Scientist: The target is a DUF1642 domain-containing protein from Lacticaseibacillus, and the binder is a 73-residue minibinder.
Target sequence: MSEEKLYAVKNDEGKYWDFGSDNGDFWTVCDNIRPTATCEKEAKQVSASFGGHVVTLVEEPKKVVLTEEQAKIVENANMDKYPASYIFEPARCCDDEKLLIQALANGYTVAKKKRYLLPMEGFGEHQGYSYMEDGIWYINTAPTQDYAVKHGYTVTKDEYDSAPNWVKILKPVEVTDDGIR
Starting binder sequence: EEEYYFRIDGYTVRLYLNANGNIVKLKIYYIDDDDEYYEDYEDYDDDEDYSDIIRRSLDFAKIFVKYLKLAQQ

The two are predicted to dock like this:
Amino acid sequence: MSEEKLYAVKNDEGKYWDFGSDNGDFWTVCDNIRPTATCEKEAKQVSASFGGHVVTLVEEPKKVVLTEEQAKIVENANMDKYPASYIFEPARCCDDEKLLIQALANGYTVAKKKRYLLPMEGFGEHQGYSYMEDGIWYINTAPTQDYAVKHGYTVTKDEYDSAPNWVKILKPVEVTDDGIR
Amino acid sequence: EEEYYFRIDGYTVRLYLNANGNIVKLKIYYIDDDDEYYEDYEDYDDDEDYSDIIRRSLDFAKIFVKYLKLAQQ
């Protein structure tokens, strides 16, 4: 893909040249009729004639998408004295080394795994929910499903699939960004 | 013996069942950073007057046993 560029001319007062000014007032902060040129030569001619310097504008780079596991690695690397060495450790160096370096340098977004509630009846006024923490299955209660989600009484599909039989008889309720389905 | 875990109002309850699904023991831990406190109750008896946390834990255990029985069917 070719990358389209735009050019502005910025002076030492932080003002930008208006390539479309019709009243003789060419330097402004943000009210430009035409704040950019598509031709670099036009911007350079303005800079040479009227001062300031050319600023090249490009589209913001697309952020890579990480798994939650990969994001944790990048977070820990950012806190390490030697971030590159942290990422390059052999246990982490598979097909994703380049991706993690890009994420460290340019930022990233996280692809969150789908989570589910596992409701259990009979616990009185509050609903019971089963979930796994550090390899141990727990039951806790919450007054609402939103409370249960906020406090992490949820499971992933993989956790549910590997669960004991008493968990597997529970009917999962998918958690969404817009609420519970 | 099989063991199971519940969390109730900041407490963790470790439940022990025998092979017949009868409650053998409860251990109750207060969830606080590094401090743990537990009460150890053996030979469960429905007729005894227990503290509120123990009684709620036993009520939860009875409900959980129902789920275990359903899973065996």
């Amino acid at each position: 893909m070719s990358e389209e560029k735009l050019y502005a001319v910025k002076n030492d007062e932080g003002k930008y040249w208006d390539f479309g000014s019709d009243n003789g007032d060419f330097w402004t902060v943000c009210d430009n009729i035409r704040p950019t040129a598509t031709c670099e030569k036009e911007a350079k001619q303005v800079s040479a004639s009227f001062g300031g310097h050319v600023v090249t504008l490009v589209e913001e780079p697309k952020k890579v998408v990480l798994t939650e596991e990969q994001a944790k690695i990048v977070e820990n690397a950012n806190m390490d004295k030697y971030p590159a060495s942290y990422i390059f450790e052999p246990a982490r160096c598979c097909d994703d080394e380049k991706l993690l370096i890009q994420a460290l340098a340019n930022g990233y977004t996280v692809a969150k795994k789908k989570r589910y509630l596992l409701p259990m009846e009979g616990f009185g006024e509050h609903q019971g929910y089963s979930y796994m923490e550090d390899g141990i299955w727990y039951i806790n209660t919450a007054p609402t499903q939103d409370y249960a989600v906020k406090h992490g009484y949820t499971v992933t599909k993989d956790e549910y699939d590997s669960a004991p039989n008493w968990v597997k008889i529970l009917k999962p309720v998918e958690v969404t960004d817009d609420g519970i389905r | 013996e099989e063991e199971y875990y519940f969390r109730i109002d900041g407490y963790t309850v470790r439940l022990y069942l025998n092979a017949n699904g009868n409650i053998v023991k409860l251990k109750i831990y207060y969830i606080d950073d590094d401090d743990e406190y537990y009460e150890d109750y053996e030979d469960y008896d429905d007729d005894e007057d227990y503290s509120d946390i123990i009684r709620r834990s036993l009520d939860f255990a009875k409900i959980f046993v129902k789920y275990l029985k359903l899973a065996q069917q």
The structures and binding outcomes we discuss are all computed from predicted interfaces, and none has been measured.

Scientist: The first trial joins two mutations, p.Phe6Tyr/p.Phe64Tyr. Phe6, on the binder's first strand, packs against the target's Ile139. Phe64, on its helix, packs against the target's Ile139 and Trp166. Which way does affinity shift?

Colleague: Downward; affinity likely drops relative to the parent sequence, meaning the best design so far, here the starting one. Both tyrosines keep those contacts, but the binder's Tyr5 loses Tyr138 and its Arg7 loses Asn140. Perhaps the added hydroxyls sit poorly against a greasy surface. The parent sequence stays.

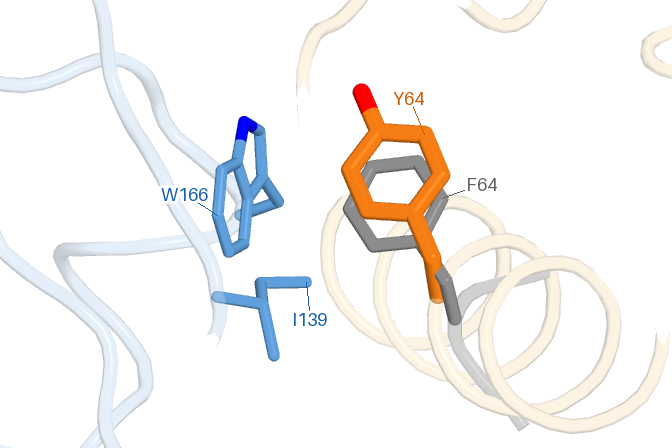
p.Phe64Tyr beside the target's Ile139 and Trp166, with the old side chain in gray, the new one in orange and the target in blue. In every panel, a dashed line is a polar contact in that particular model; some don't hold up in repeat predictions, and the text doesn't count them.

Scientist: Next is p.Tyr5Phe/p.Phe6Lys, on the first strand. Tyr5 packs against the target's Ile136 and Tyr138, and its backbone hydrogen-bonds with Ile139. Phe6 again covers Ile139. Does the pair affect how the binder binds?

Colleague: It seems to: binding is predicted to weaken, so the parent sequence is unchanged. Phe5 keeps only Tyr138, and the backbone hydrogen bond is gone. Lys6 makes just slight contact with Tyr138 and Ile139. A charged lysine is probably a poor replacement for an aromatic ring over isoleucine, though the two effects can't be separated.

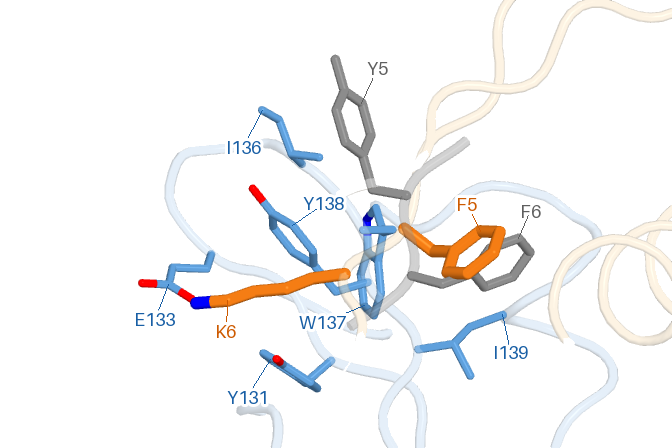
p.Tyr5Phe/p.Phe6Lys near the target's Tyr131, Glu133, Ile136, Trp137, Tyr138 and Ile139.

Scientist: Now the helix, with p.Tyr67Arg/p.Ala71Ile. Tyr67 packs on the target's Met120 and Leu170, and its side chain hydrogen-bonds to the backbone of Glu121. Ala71 nestles against Asn165, Trp166 and Ile169. How does the double mutant compare with the parent sequence?

Colleague: It probably underperforms, and the parent sequence stands. Arg67 keeps the hydrogen bond but loses the packing on Met120 and Leu170. Ile71 touches only Ile169. One inference is that arginine can't replace the tyrosine ring against greasy neighbors; the larger side chain at 71 may also fit badly.

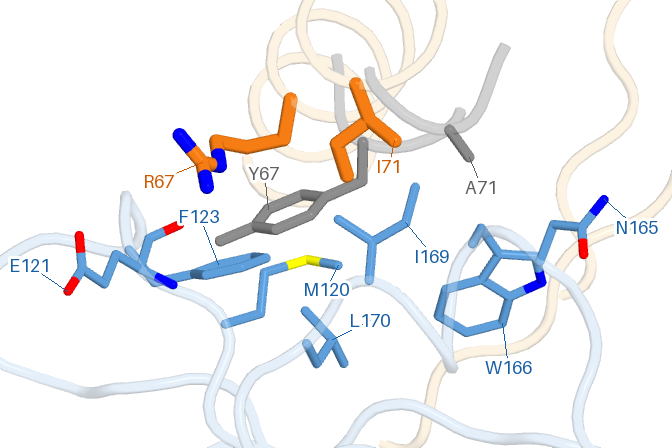
p.Tyr67Arg/p.Ala71Ile with the target's Met120, Glu121, Phe123, Asn165, Trp166, Ile169 and Leu170.

Scientist: The next trial is p.Ile63Tyr/p.Tyr67Lys. Ile63 sits one helical turn before Tyr67 and packs on the target's Gly122 and Phe123. Tyr67 has the contacts you just described. Which direction?

Colleague: Downward, and steeply; affinity likely drops far below the parent sequence, which remains. The model can't place this binder with confidence, so there are no new contacts to read. Losing an aromatic ring at 67 and adding bulk at 63 could each contribute.

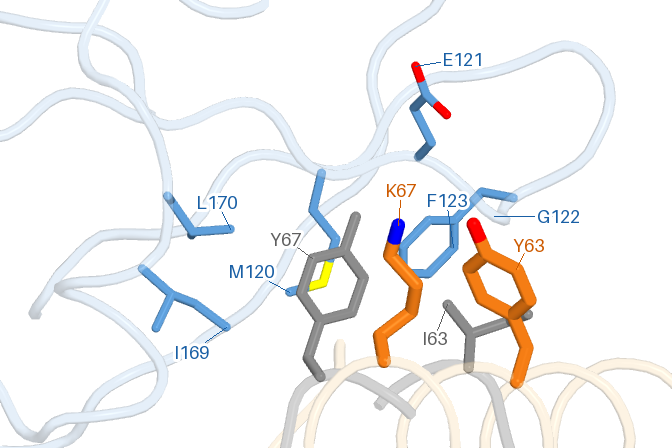
p.Ile63Tyr/p.Tyr67Lys around the target's Met120, Glu121, Gly122, Phe123, Ile169 and Leu170.

Scientist: What about p.Arg7Thr/p.Tyr67Met? Arg7, on the first strand, forms a salt bridge with the target's Glu133, hydrogen-bonds to Tyr138, and packs on Tyr138 and Asn140. Its backbone also pairs with Ile139. Tyr67 is the same helix residue as before. Is binding affected?

Colleague: It seems to be: binding is predicted to weaken severely, and the parent sequence is kept. Again the binder has no trustworthy placement. Threonine is short and uncharged, so it can't form the salt bridge, while methionine lacks tyrosine's hydroxyl. The trial doesn't say which loss matters more.

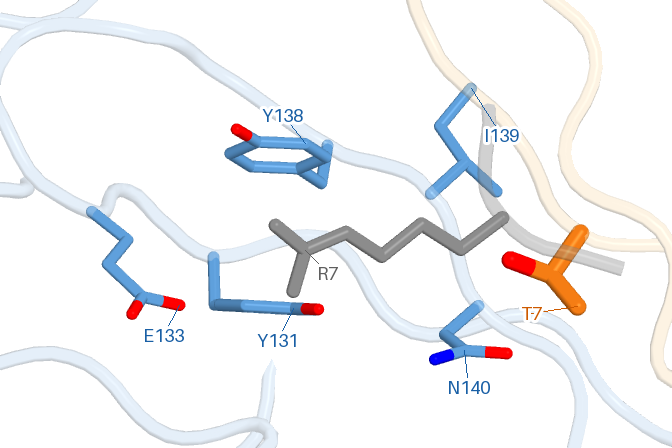
p.Arg7Thr near the target's Tyr131, Glu133, Tyr138, Ile139 and Asn140.

Scientist: Then p.Tyr37Val/p.Glu48Asp, on the fourth strand and in a loop. Neither residue has a steady contact with the target. How does this pair compare?

Colleague: It probably outperforms the parent sequence, so Val37 and Asp48 are carried forward together. Neither new residue touches the target steadily either. The contacts therefore don't explain the gain, and it can't be assigned to one mutation.

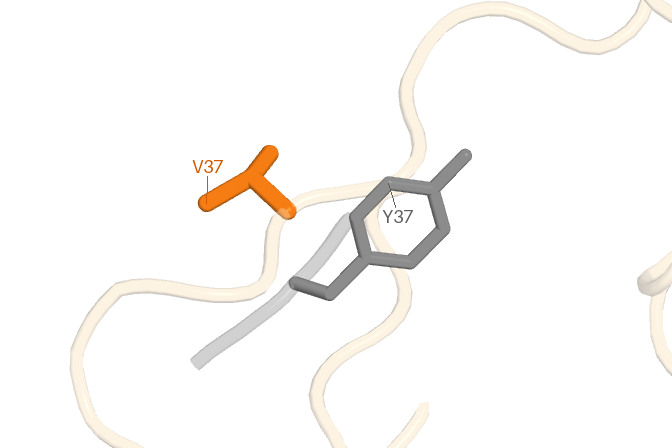
p.Tyr37Val, with the old binder laid onto the new pose and no target residue close enough to be drawn.

Scientist: On that new parent sequence comes p.Arg7Phe/p.Asp35Tyr. Arg7 still has its salt bridge to the target's Glu133, its packing on Tyr138 and Asn140, and its backbone bond with Ile139. Asp35, in a loop, touches nothing steadily. Which way does affinity move?

Colleague: Downward; affinity likely drops, and the parent sequence stays. Phe7 keeps the packing and the backbone bond but not the salt bridge. Leaving Glu133 without its positive partner is a plausible cost. Tyr35 makes no steady contact, though its influence isn't isolated.

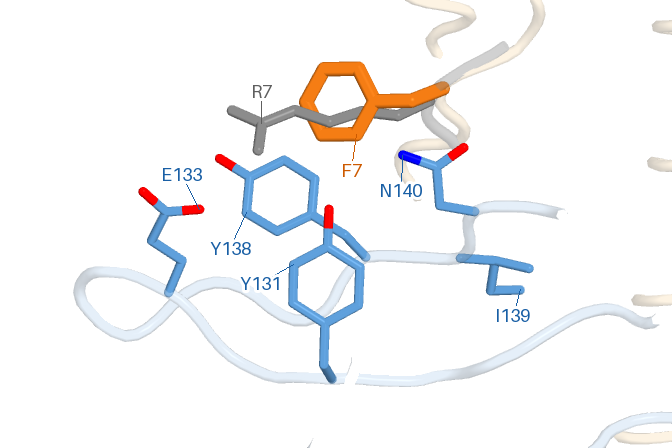
p.Arg7Phe near the target's Tyr131, Glu133, Tyr138, Ile139 and Asn140.

Scientist: Next, p.Phe60Ala/p.Tyr67Ser, both on the helix. Phe60 packs on the target's Phe123 and Thr141; Tyr67 covers Met120 and Leu170 and bonds to the backbone of Glu121. Does this change binding?

Colleague: It seems to: binding is predicted to weaken by a large margin, leaving the parent sequence in place. No confident arrangement emerges for the variant. Both mutations swap an aromatic ring for a tiny side chain, so lost packing area is the likely reason.

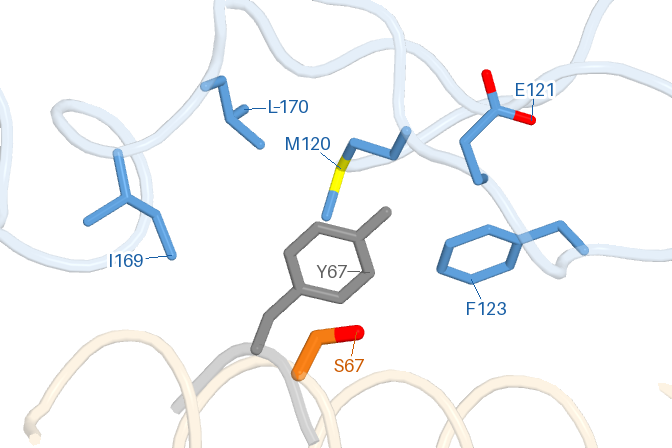
p.Tyr67Ser, laid onto the earlier design's pose, with the target's Met120, Glu121, Phe123, Ile169 and Leu170.

Scientist: Consider p.Ser51Asp/p.Ile63Val. Ser51 is in a loop without steady target contact, and Ile63 packs on the target's Gly122 and Phe123. How does it compare?

Colleague: It probably matches the parent sequence, which is retained. Val63 holds the same two target residues, and Asp51 still touches none. Valine is only slightly smaller than isoleucine and just as greasy, which fits a neutral result.

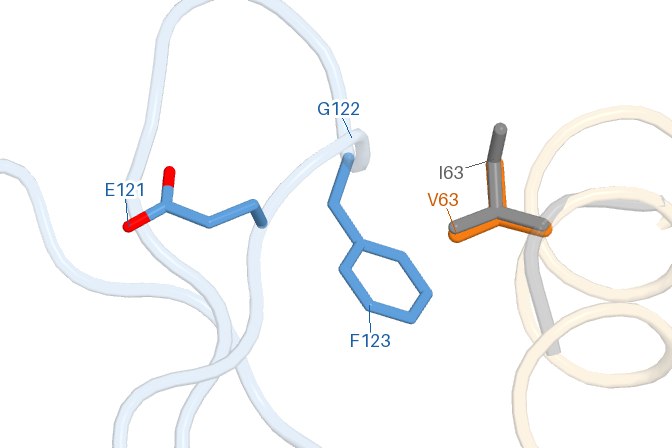
p.Ile63Val beside the target's Glu121, Gly122 and Phe123.

Scientist: Position 63 returns in p.Arg7Phe/p.Ile63His. Arg7 has its salt bridge to the target's Glu133, and Ile63 its packing on Gly122 and Phe123. Upward or downward?

Colleague: Downward, by a wide margin; affinity likely drops, and the parent sequence holds. Phe7 again lacks the salt bridge. His63 keeps its packing and even gains a hydrogen bond to the backbone of Glu121. The added contacts evidently don't rescue the prediction, and losing Arg7's charge is one likely contributor.

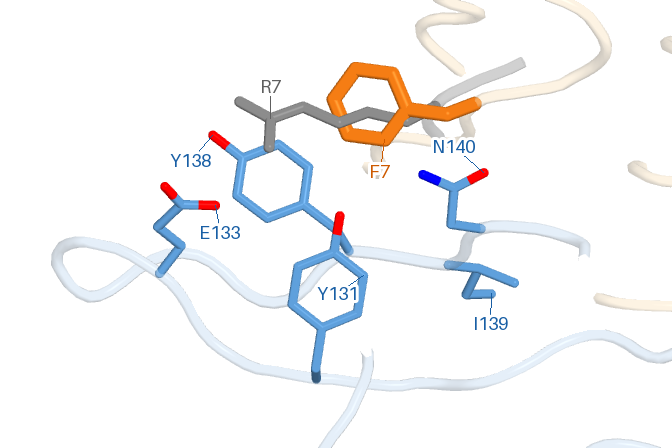
p.Arg7Phe near the target's Tyr131, Glu133, Tyr138, Ile139 and Asn140.

Scientist: What of p.Ile63Arg/p.Ala71Trp? Ile63 packs on the target's Gly122 and Phe123, and Ala71 on Asn165, Trp166 and Ile169. Does it affect binding?

Colleague: It seems to: binding is predicted to weaken greatly, so nothing is carried forward. Arg63 keeps Phe123 but loses Gly122. Trp71 retains all three of alanine's contacts, yet the neighboring Tyr67 loses its hydrogen bond to Glu121. Bulk at both positions may disturb the helix's fit.

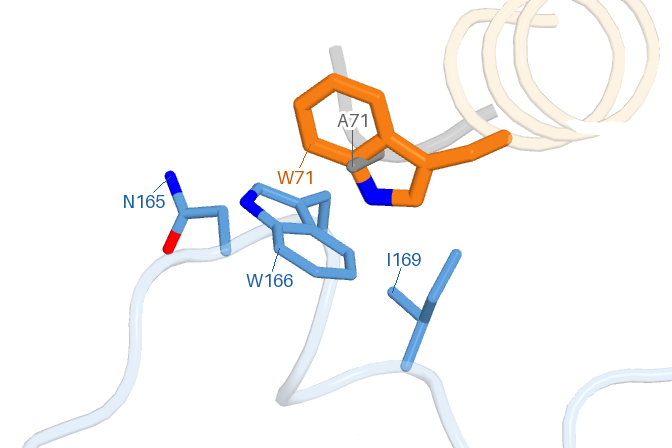
p.Ala71Trp with the target's Asn165, Trp166 and Ile169.

Scientist: Now p.Tyr67Glu/p.Leu70Val, on the helix. Tyr67 has its packing and hydrogen bond as before, and Leu70 packs on the target's Ile169. How does the pair fare?

Colleague: It probably underperforms the parent sequence by a lot, and is dropped. Glu67 only grazes the target's Glu121, Val70 has no steady contact, and Ala71 loses Asn165 and Trp166. Placing one negative charge near another likely hurts, on top of the lost ring.

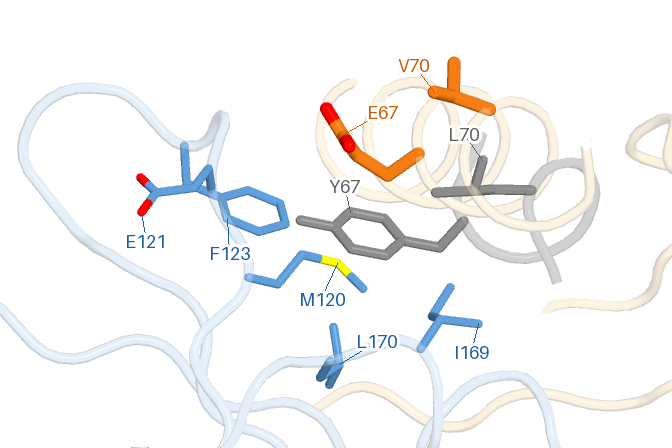
p.Tyr67Glu/p.Leu70Val with the target's Met120, Glu121, Phe123, Ile169 and Leu170.

Scientist: Charge is also reversed in p.Arg7Glu/p.Tyr67Phe. Arg7 pairs with the target's Glu133, while Tyr67 packs on Met120 and Leu170 and bonds to the backbone of Glu121. Which direction?

Colleague: Downward, and far; affinity likely drops, with the parent sequence unchanged. Glu7 hydrogen-bonds to the target's Tyr131 and Asn140 but now faces Glu133 with like charge, a probable source of repulsion. Phe67 packs on Met120, Ile169 and Leu170, but without a hydroxyl it can't keep the hydrogen bond.

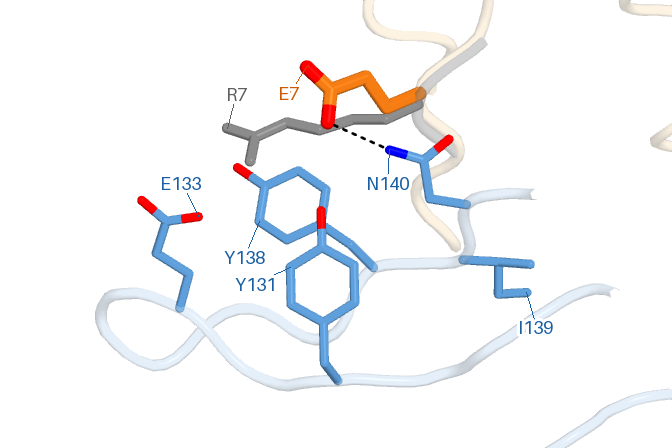
p.Arg7Glu near the target's Tyr131, Glu133, Tyr138, Ile139 and Asn140.

Scientist: Next is p.Tyr4Glu/p.Phe64Tyr. Tyr4, on the first strand, makes only marginal contact with the target's Trp166; Phe64 packs on Ile139 and Trp166. Is binding changed?

Colleague: It seems to be: binding is predicted to weaken, and the parent sequence survives. Glu4 has no steady contact. Tyr64 keeps both of its neighbors, but Tyr5 loses Tyr138 and its backbone bond with Ile139. As in the first trial, a hydroxyl at 64 may suit this greasy spot poorly, though it is again not tested alone.

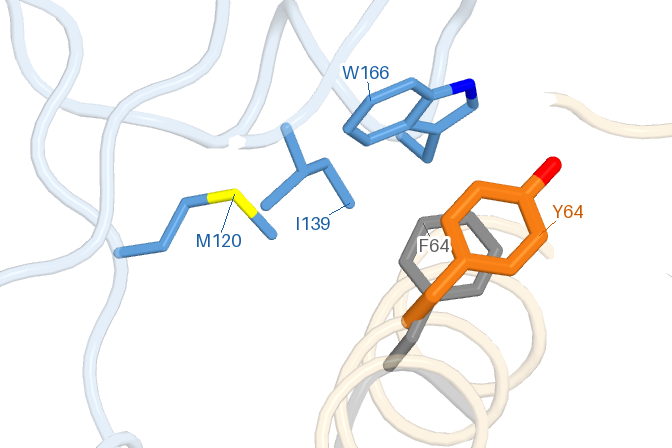
p.Phe64Tyr with the target's Met120, Ile139 and Trp166.

Scientist: Then p.Asp40Tyr/p.Ile63Thr. Asp40, on the fourth strand, has no steady contact; Ile63 packs on the target's Gly122 and Phe123. How does it compare?

Colleague: It probably outperforms the parent sequence, so Tyr40 and Thr63 join Val37 and Asp48. Thr63 keeps the packing and adds a side-chain hydrogen bond to the backbone of Gly122. A small side chain with a hydroxyl plausibly suits this loop, but Tyr40, which touches nothing steadily, may also contribute.

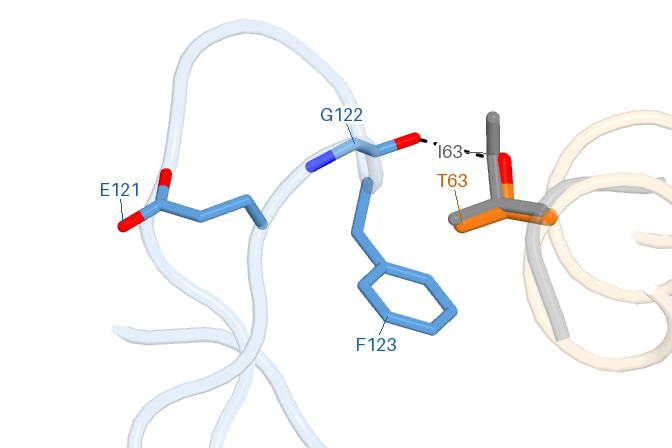
p.Ile63Thr beside the target's Glu121, Gly122 and Phe123.

Scientist: On that updated parent sequence, p.Gly21Arg/p.Glu42Lys changes two loop residues without steady target contacts. Which way?

Colleague: Downward, by a large step; affinity likely drops, and the parent sequence remains. Neither new residue gains a steady contact, yet the whole pose shifts: Tyr5 loses Ile136, Tyr138 and its backbone bond with Ile139. The contacts show the damage but not why these mutations cause it.

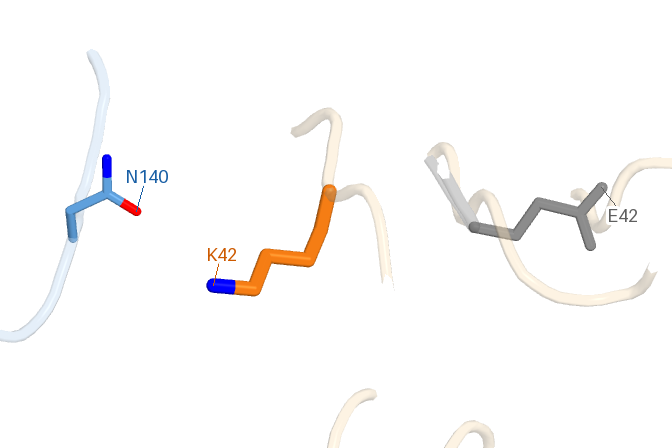
p.Glu42Lys near the target's Asn140, with the old binder laid onto the new pose.

Scientist: And p.Glu1Met/p.Glu39Ile? Glu1 is in a loop and Glu39 on the fourth strand, neither in steady contact. Does binding change?

Colleague: It seems to: binding is predicted to weaken drastically, so the parent sequence stays. Ile39 now packs on the target's Ile139, and Val37 and Tyr38 also make contacts while Tyr5 loses all of its own. Replacing a charge with a greasy side chain may have made the fourth strand a competing sticky surface.

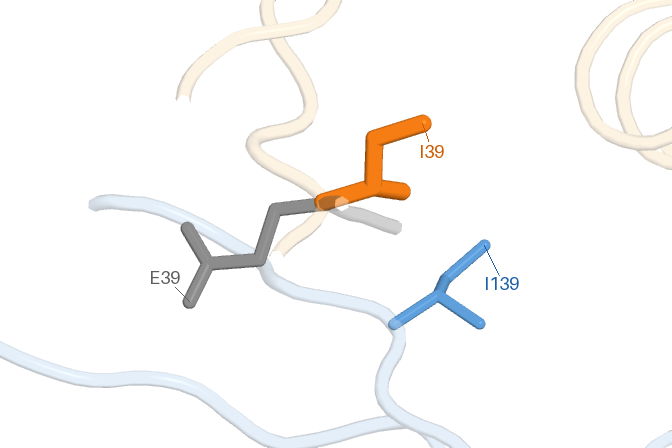
p.Glu39Ile near the target's Ile139, with the old binder laid onto the new pose.

Scientist: Which sequence is the overall best, then?

Colleague: The parent sequence from the p.Asp40Tyr/p.Ile63Thr trial, which is predicted to bind better than the start. It carries p.Tyr37Val/p.Asp40Tyr/p.Glu48Asp/p.Ile63Thr.
Final binder sequence: EEEYYFRIDGYTVRLYLNANGNIVKLKIYYIDDDDEVYEYYEDYDDDDDYSDIIRRSLDFAKTFVKYLKLAQQ

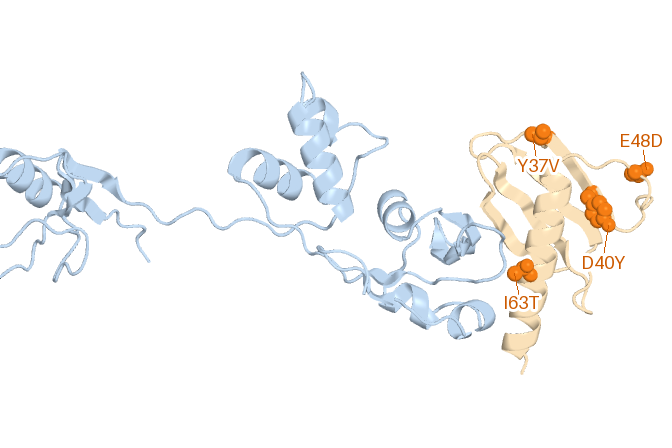
The whole final complex, with the target in pale blue, the binder in pale orange and the side chains that differ from the start as orange spheres.

Scientist: What does this target want from a binder?

Colleague: The predictions favor a first strand that pairs with the target's strand at Ile139, with aromatic Tyr5 and Phe6 on its greasy residues and a positive Arg7 facing Glu133. Every replacement tried at 7 lost that salt bridge or left no reliable pose.

On the helix, they favor aromatic rings at 60, 64 and 67, with phenylalanine rather than tyrosine at 64. Tyr67 offers both a ring and a hydroxyl, and none of its six substitutes comes out ahead, though each arrived with a second mutation. Position 63 wants something small: valine is neutral and threonine appears in a gain, while tyrosine, histidine and arginine all appear in large losses. Alanine suits 71 better than isoleucine or tryptophan, with the same caveat about pairs.

What to avoid is negative charge near Glu121 or Glu133, and bulk at 63 or 71. Residues away from the interface deserve care too, since changes there accompany both gains and shifted poses.